A Minibinder Against a Streptomyces Primase/Polymerase Domain

The surface covered by this binder combined several strands, a short helical stretch and surrounding loops, with hydrophobic side chains lying among charged ones. It belonged to a Streptomyces DNA primase/polymerase bifunctional N-terminal domain-containing protein. All structures and changes in binding described here were computed, not measured.

Target sequence: MPNPNTPTDPNLHLPAALWLVSRERRPLDARESWTSGAPATLKVGLHFDVVHLPSSVVERGIDGITDRDAIRHHFRTAGLTSAVIVSRSQTRYSVLVPPGASRDWAEPGIPCIGIESPINYVGVPVPTRREPPGSYWLMPAPDDECMLCDPANIRLLIGKARARQGRTR

Starting binder, 85 residues: MDRKEAKELKEEFEQFFEETRDILQDAAERKRGRRPLTAREREFLRSVFNQVRKMYIEFVVIGNGKLSRELSWFLRVLRSLLRRR

This is the structural model for those sequences.
């Protein structure tokens, strides 16, 4: 299957794009997906684990209108400043965390996927996609391990949702 | 299996199904546009198929017709998609 010439697309040479595919045996497959406008399917548990937050958990912690700016602010306030993906249906926020985080994760109803998970893949949008349609990076794509989120900060965000569940404003 | 276990399985299935549907829709749309699944996409879909088949077997034992029908439909969709080369 000849597939000419994706290497000339400047979006595919960004540091985040290179870092995201850096553990893939077939990085050209990821580039092909991004060129077609689809998310790239990547292996989880090599250089990152993933926490899948239901949108209800995230949005329950927000006062007032839950537009995209409010959701970004909510993540930012919790210290989750990068590496957050919104699913195409906008029902899930996927937070990239250090590899191995899944071994110590224990939050009911909120999975953390790692190398031992029976399904250890995630679809990641091209790093330049920051808005719908499709899945997109709510918070900037990581270009190294330092931009991954701290699992403790995710627990803070979950805790805000739980506190507000008992008190409606 | 009791009601508490059935609820937990249903919640796990719903999270799993939502994420997988997004990827399956992207894969199906690309396939209609004449592009084959990547190796990683095939690996992912096969791992999903295996997990859903395990869940289907469990839900047949429970006798929950709604979840069994949803899982059966989903397995059919996955099998069809994986059959294309």
């Amino acid at each position: 299957m000849p597939n000419p010439n994706t290497p000339t697309d400047p979006n595919l040479h960004l540091p985040a794009a290179l870092w995201l595919v850096s553990r893939e045996r077939r990085p050209l497959d990821a580039r092909e997906s991004w060129t077609s406008g689809a998310p790239a399917t990547l292996k989880v548990g090599l250089h990152f684990d993933v926490v899948h937050l239901p949108s209800s958990v995230v949005e329950r912690g927000i006062d007032g209108i839950t537009d995209r700016d409010a959701i970004r602010h909510h993540f930012r306030t919790a210290g989750l400043t990068s590496a957050v993906i919104v699913s195409r249906s906008q029902t899930r926020y996927s937070v990239l965390v250090p590899p191995g985080a899944s071994r110590d994760w224990a939050e009911p109803g909120i999975p953390c996927i790692g190398i031992e998970s029976p399904i250890n893949y995630v679809g990641v949008p091209v790093p330049t996609r920051r808005e719908p349609p499709g899945s997109y990076w709510l918070m900037p794509a990581p270009d190294d391990e330092c931009m991954l989120c701290d699992p403790a900060n995710i627990r803070l965000l979950i805790g805000k949702a739980r506190a507000r569940q008992g008190r409606t404003r | 299996m009791d009601r508490k276990e059935a609820k937990e399985l249903k919640e796990e299935f719903e999270q799993f199904f939502e994420e997988t549907r997004d990827i399956l829709q992207d894969a199906a749309e690309r396939k209609r546009g004449r592009r084959p699944l990547t190796a990683r996409e095939r690996e992912f879909l096969r791992s999903v198929f295996n997990q859903v088949r395990k869940m289907y077997i469990e839900f047949v034992v429970i006798g929950n017709g709604k979840l069994s029908r949803e899982l059966s439909w989903f397995l059919r969709v996955l099998r069809s998609l994986l059959r294309r080369r």

The binder's first helix ran past the target's His52, Arg88 and Arg92, a loop reached toward the target's Glu32, and the second helix lay against the target's Ile119 and Tyr121. Every change was made in the binder, and each mutant was built on, and compared with, the best design so far.

Arg40→Asn + Ser47→Ala came out ahead in the prediction and became the best design so far. In the second helix, Arg40 had formed a salt bridge with the target's Glu24. The shorter asparagine hydrogen-bonded to that glutamate and to the target's backbone at Thr41. Alanine settled against the target's Ile119, which serine had only grazed. Either change could have helped.

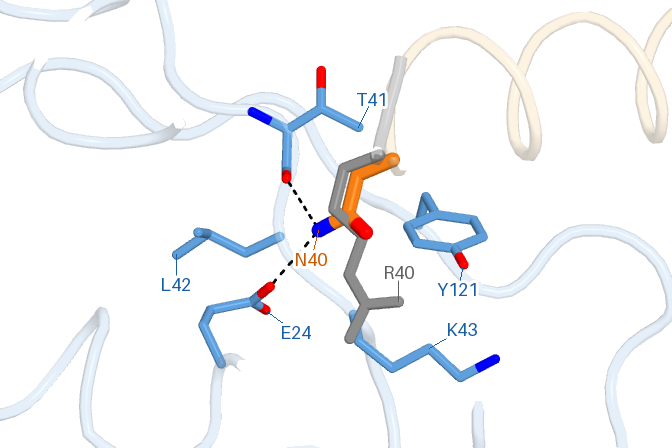
Arg40→Asn near the target's Glu24, Thr41 and Tyr121, with the old side chain gray, the new one orange and target residues blue. In every panel, a dashed line is a polar contact in that particular model; some don't hold up in repeat predictions, and the text doesn't count them.

With Thr38→Lys + Glu43→Ile, the prediction stayed level, and neither change was kept. The loop lysine extended from the target's Asp29 to Glu32 and Ser33, while isoleucine still leaned on the target's Tyr121 but lacked glutamate's hydrogen bond. Gains and losses may have cancelled.

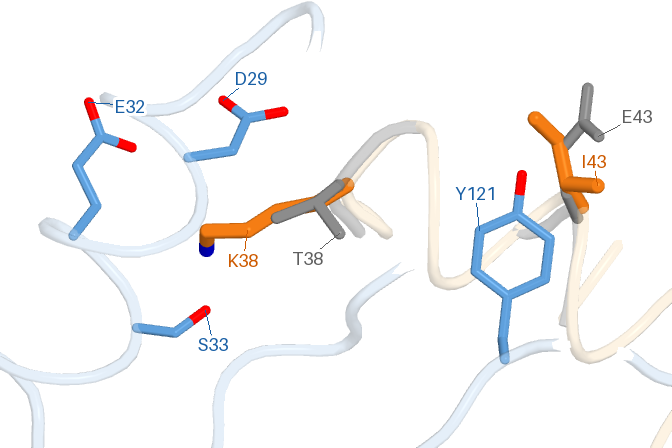
Thr38→Lys + Glu43→Ile with the target's Asp29, Glu32, Ser33 and Tyr121.

Gln25→Arg + Arg30→Pro + Val48→Tyr also finished level and was set aside. The new arginine brought positive charge close to the target's Arg88, proline gave up a faint contact with the target's Ser33, and tyrosine replaced valine against the target's Ile119. New contacts along the first helix perhaps offset the repulsion.

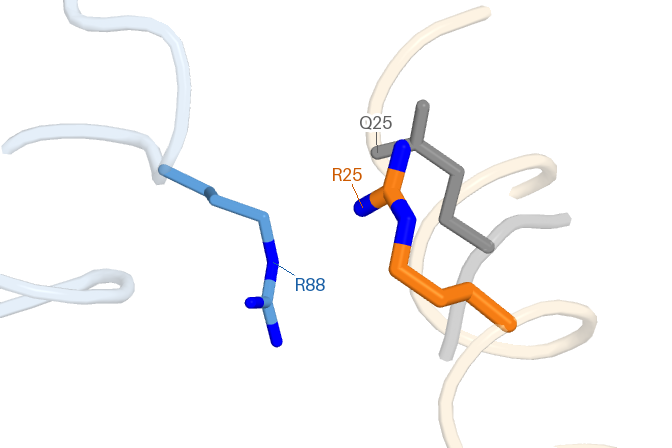
Gln25→Arg beside the target's Arg88.

Asp22→Pro + Asn40→Thr fell behind in the prediction. Asp22 had hydrogen-bonded to the target's loop at Arg88 and Ser89; proline could not, and it also tends to disrupt helices. Threonine traded asparagine's bonds to the target's Glu24 and Thr41 for bonds to Asp29. Either loss could explain the decline.

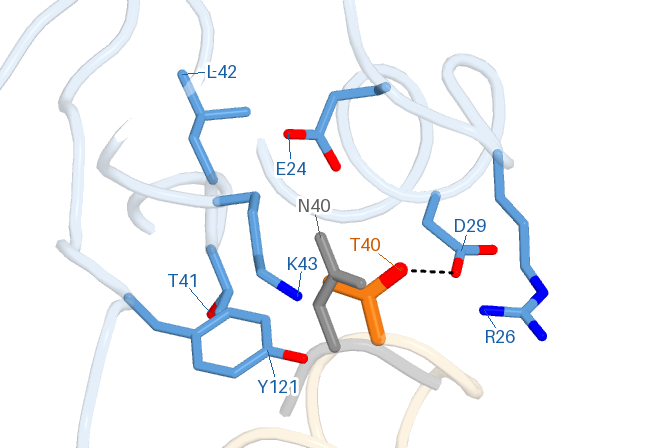
Asn40→Thr among the target's Glu24, Asp29, Thr41 and Tyr121.

Gln25→Asp + Phe44→Ala moved ahead in the prediction, and both changes were carried forward. Aspartate rested against the target's Arg88, a suitable neighbor for an acid. Phenylalanine had touched the target's Thr41, Ile119 and Tyr121, whereas alanine reached only Tyr121. The binder's Asp22 also gained a salt bridge to the target's Arg92. Removing the ring may have let the helices seat differently, though its effect was not isolated.

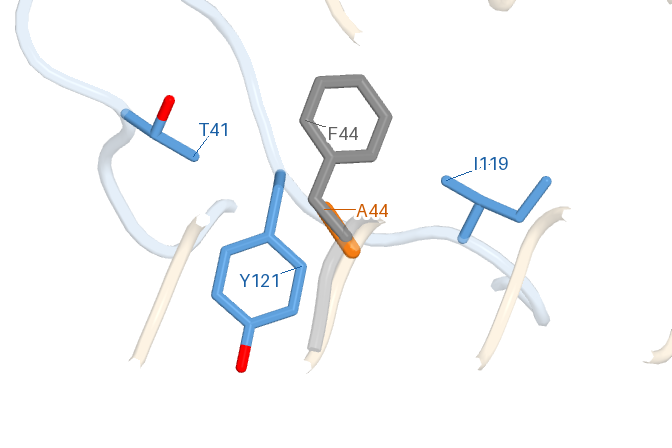
Phe44→Ala with the target's Thr41, Ile119 and Tyr121.

Gln15→Thr + Glu19→Val + Val48→Met came out ahead too, becoming the best design so far. In the first helix, threonine touched the target's Pro111 where glutamine had met Gly109. Valine lay against the target's His52, giving up glutamate's contacts with Arg92 and Pro111. Methionine stayed on the target's Ile119, and the binder's Ile23 now reached the target's Tyr121. Better nonpolar packing was a plausible shared reason.

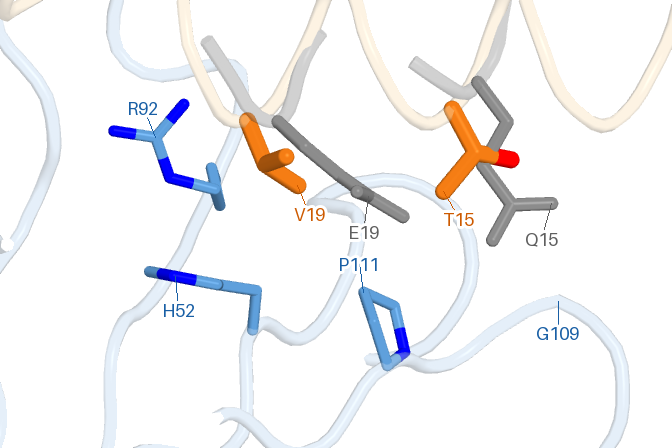
Glu19→Val + Gln15→Thr with the target's His52, Arg92, Gly109 and Pro111.

Arg30→Glu + Met48→Asp landed far behind in the prediction. No reliable bound arrangement emerged, so only the old contacts offered clues. Arg30 had by then paired with the target's Glu32 and hydrogen-bonded to Ser33, and a glutamate there would face its own charge. Aspartate at 48 would press a charge against the target's hydrophobic Ile119. Both mismatches could have contributed.

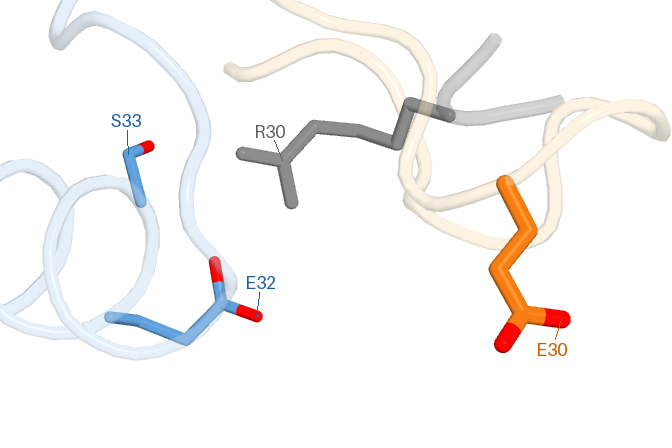
Arg30→Glu, laid onto the earlier design's pose, near the target's Glu32 and Ser33.

For Asp26→Gln + Arg35→His + Thr38→His, the prediction was essentially unchanged, and the mutant was dropped. Glutamine lost the salt bridge to the target's Arg88, and the binder's bridges from positions 30 and 35 to the target's Glu32 disappeared. His38 hydrogen-bonded to the target's Glu32 and Ser33, possibly compensating.

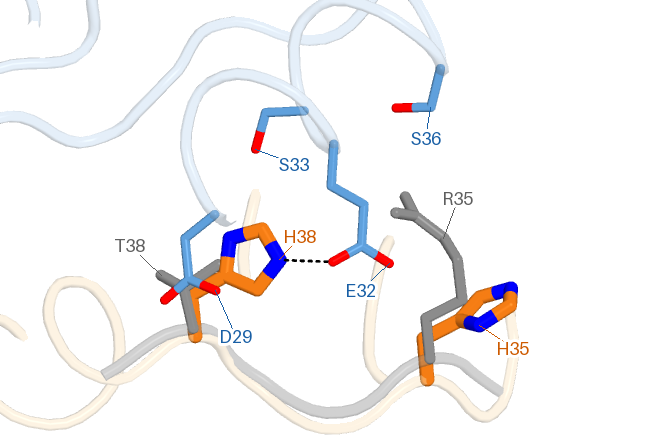
Thr38→His + Arg35→His with the target's Asp29, Glu32, Ser33 and Ser36.

Thr20→Phe + Arg35→His drew level and went no further. Phenylalanine in the first helix pressed on the target's Ile119, which threonine had scarcely reached. The bridges to the target's Glu32 vanished again, suggesting that they were dispensable or that the added packing made up for them.

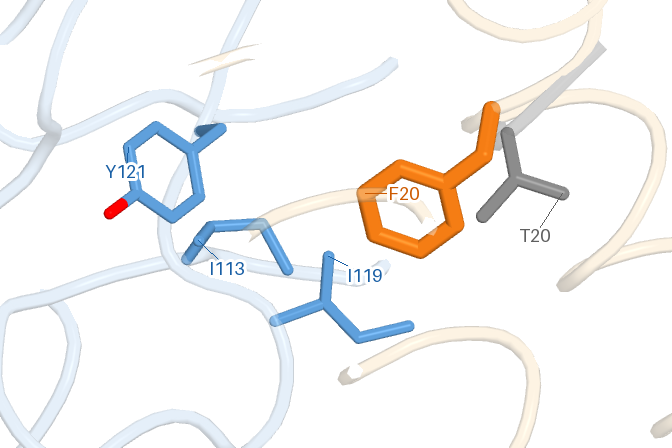
Thr20→Phe near the target's Ile113, Ile119 and Tyr121.

Asp26→Val + Arg30→Lys + Asn40→Tyr came out behind in the prediction. Valine kept contact with the target's Pro39 but could not pair with Arg88, and lysine failed to reproduce arginine's bonds to the target's Glu32 and Ser33. Tyrosine spread across the target's strand from Thr41 to Lys43, yet lost asparagine's hydrogen bonds. Broader contact apparently did not repay these polar losses.

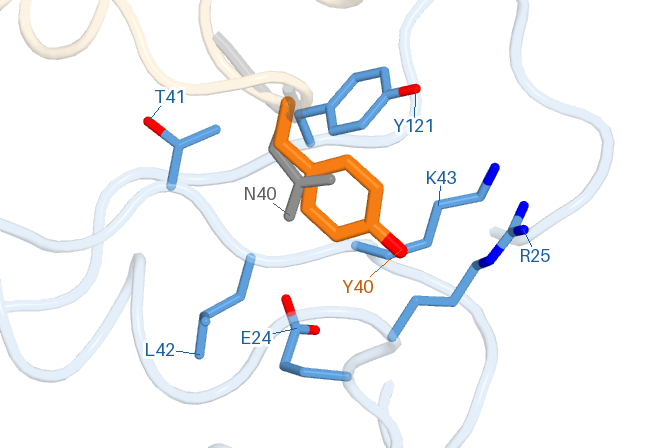
Asn40→Tyr with the target's Glu24, Thr41, Leu42, Lys43 and Tyr121.

Thr20→Asn + Glu58→Arg pulled ahead in the prediction and was adopted. Asparagine sat more closely against the target's Ile119, while position 58, in the second helix, had no lasting target contact in either form. The binder's Asp22 and Ile23 gained contacts with the target's Arg88 and Thr41, respectively. These small shifts did not clearly explain the gain.

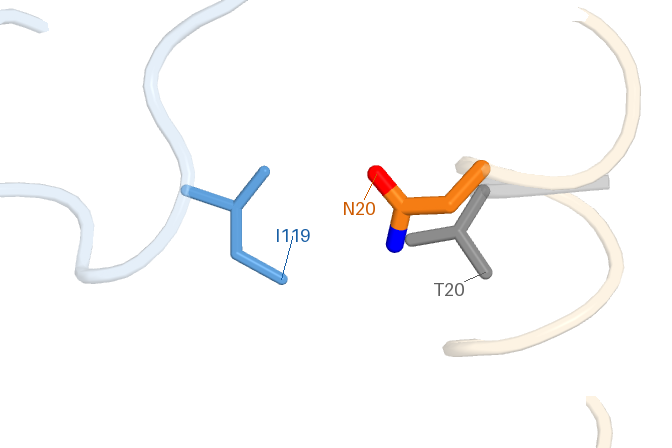
Thr20→Asn beside the target's Ile119.

Thr15→Gln + Asp26→Val + Glu43→Arg tied with the best design so far, which stayed in place. Glutamine added a hydrogen bond to the target's backbone at Gly109, valine again gave up the bridge to the target's Arg88, and arginine approached the target's like-charged Arg25. Valine at 26 was evidently tolerable in this company.

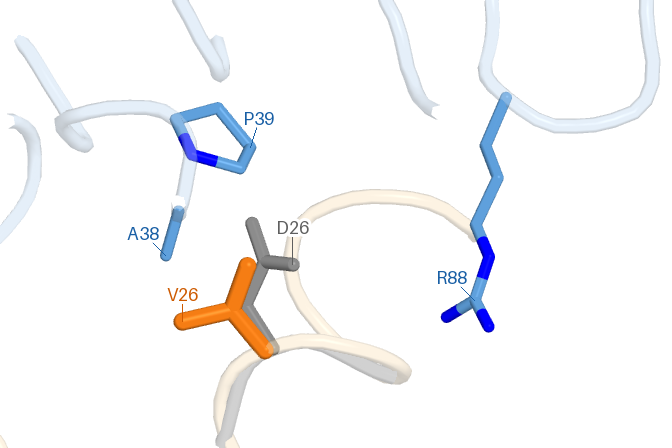
Asp26→Val with the target's Ala38, Pro39 and Arg88.

Ala39→Glu + Met48→Ile came out even and was not retained. Glutamate, at the start of the second helix, formed a salt bridge with the target's Arg26, and isoleucine maintained the contact with the target's Ile119. The binder's Ile23 slipped off the target's Thr41 and Val122, perhaps cancelling any benefit.

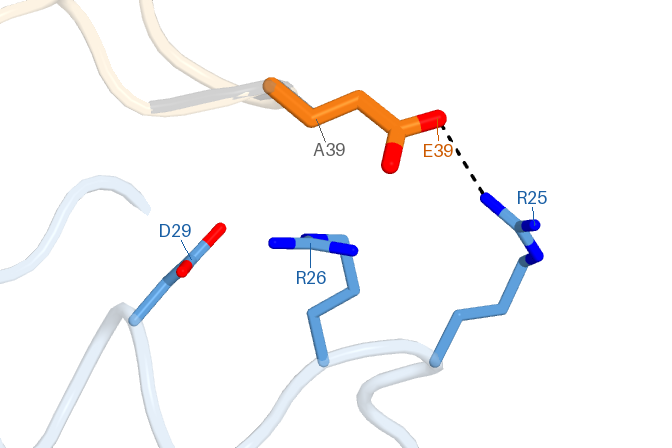
Ala39→Glu near the target's Arg25, Arg26 and Asp29.

Glu14→Asn + Phe16→Thr + Arg46→Gln left the prediction level and was discarded. Positions 14 and 46 had no consistent target contact before or after. Threonine only brushed the target's Ile119, where phenylalanine had packed, and the binder's Asn20 lost that contact too. The contacts did not explain why this cost so little.

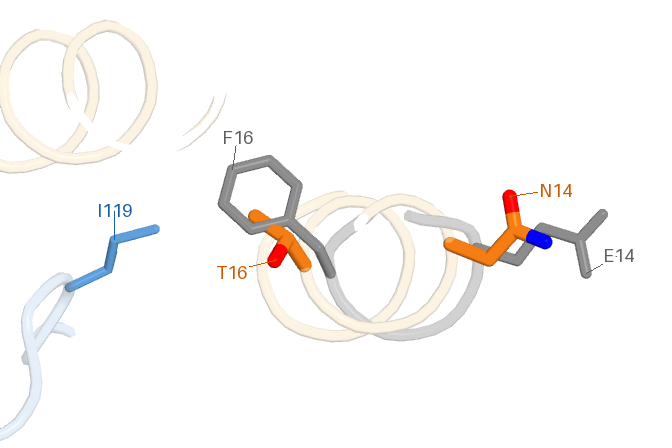
Phe16→Thr + Glu14→Asn, shown with the target's Ile119.

Val19→Leu + Asp26→Glu + Thr38→Tyr slipped behind in the prediction. Leucine touched the target's Pro111 as well as His52, glutamate preserved the bridge to the target's Arg88, and tyrosine hydrogen-bonded to the target's Glu32. However, the binder's Thr15, Ile23 and Arg30 all lost contacts, so the larger side chains may have displaced their neighbors.

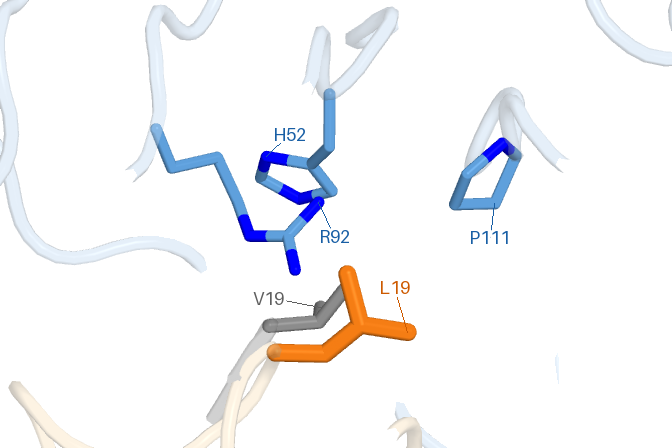
Val19→Leu with the target's His52, Arg92 and Pro111.

Ala39→Glu + Gln51→Val ended level, leaving the best design so far unchanged. Glutamate now bridged to the target's Arg25 and Arg26, while valine held the target's Ile119 but lost Pro118. Exposed salt bridges often add little, since water competes for the charges, and that may have applied here.

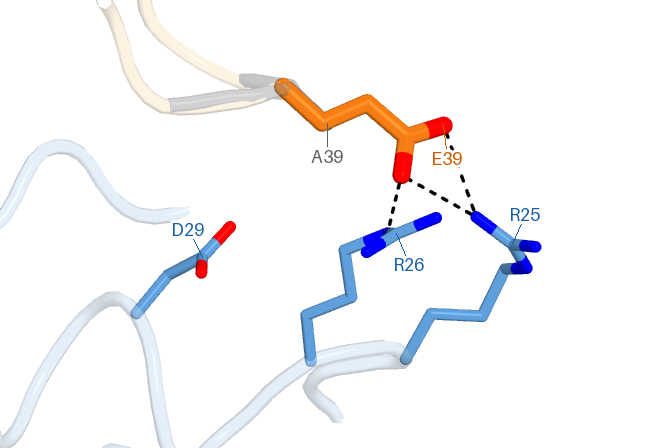
Ala39→Glu with the target's Arg25, Arg26 and Asp29.

Arg35→Glu + Met48→Ile + Gln51→Val was likewise neither ahead nor behind in the prediction, and was not kept. The bridges to the target's Glu32 were lost, while both new hydrophobic side chains stayed on the target's Ile119. This again suggested that those bridges were not essential.

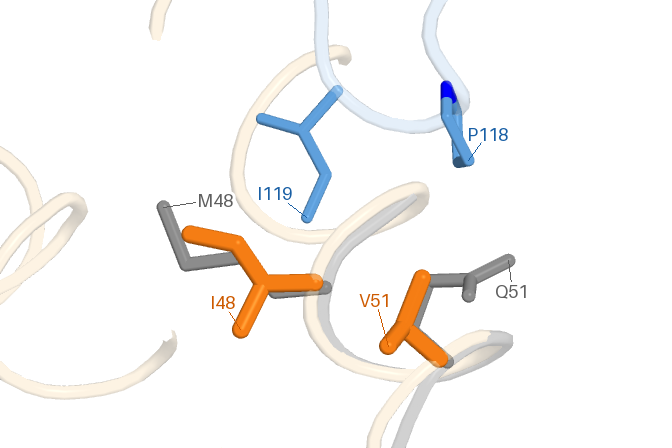
Gln51→Val + Met48→Ile against the target's Pro118 and Ile119.

The best design overall was therefore the mutant that introduced Thr20→Asn + Glu58→Arg. It also carried Gln15→Thr + Glu19→Val + Gln25→Asp + Arg40→Asn + Phe44→Ala + Ser47→Ala + Val48→Met, and it came out far ahead of the start in the prediction, with a confidently modelled interface.

Final sequence: MDRKEAKELKEEFETFFEVNRDILDDAAERKRGRRPLTANEREALRAMFNQVRKMYIRFVVIGNGKLSRELSWFLRVLRSLLRRR

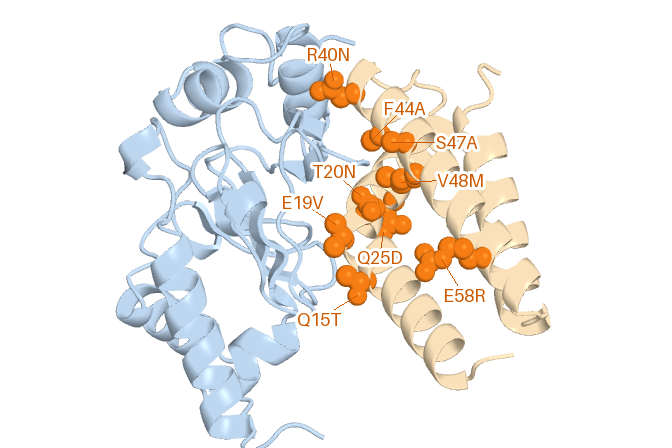
The whole final complex, with the target pale blue, the binder pale orange and side chains that differ from the start as orange spheres.

Because the changes came in groups, the lessons remained inferences. The predictions favored nonpolar cover for the target's Ile119 and Tyr121, from the binder's Ile23, small alanines at 44 and 47, and a hydrophobic side chain at 48. They favored compact binder residues at 15 and 19 against the target's Pro111 and His52, and acids at 18, 22, 25, 26 and 29 facing the target's Arg88 and Arg92. At binder position 40, they favored asparagine, bonded to the target's Glu24 and the backbone of Thr41.

Extra contacts from binder positions 38 and 39 brought no evident predicted gain. The combinations to avoid were those that removed Asn40's hydrogen bonds along with other polar contacts, enlarged positions 19, 26 and 38 together, or, above all, placed acids at both 30 and 48, opposite the target's Glu32 and Ile119.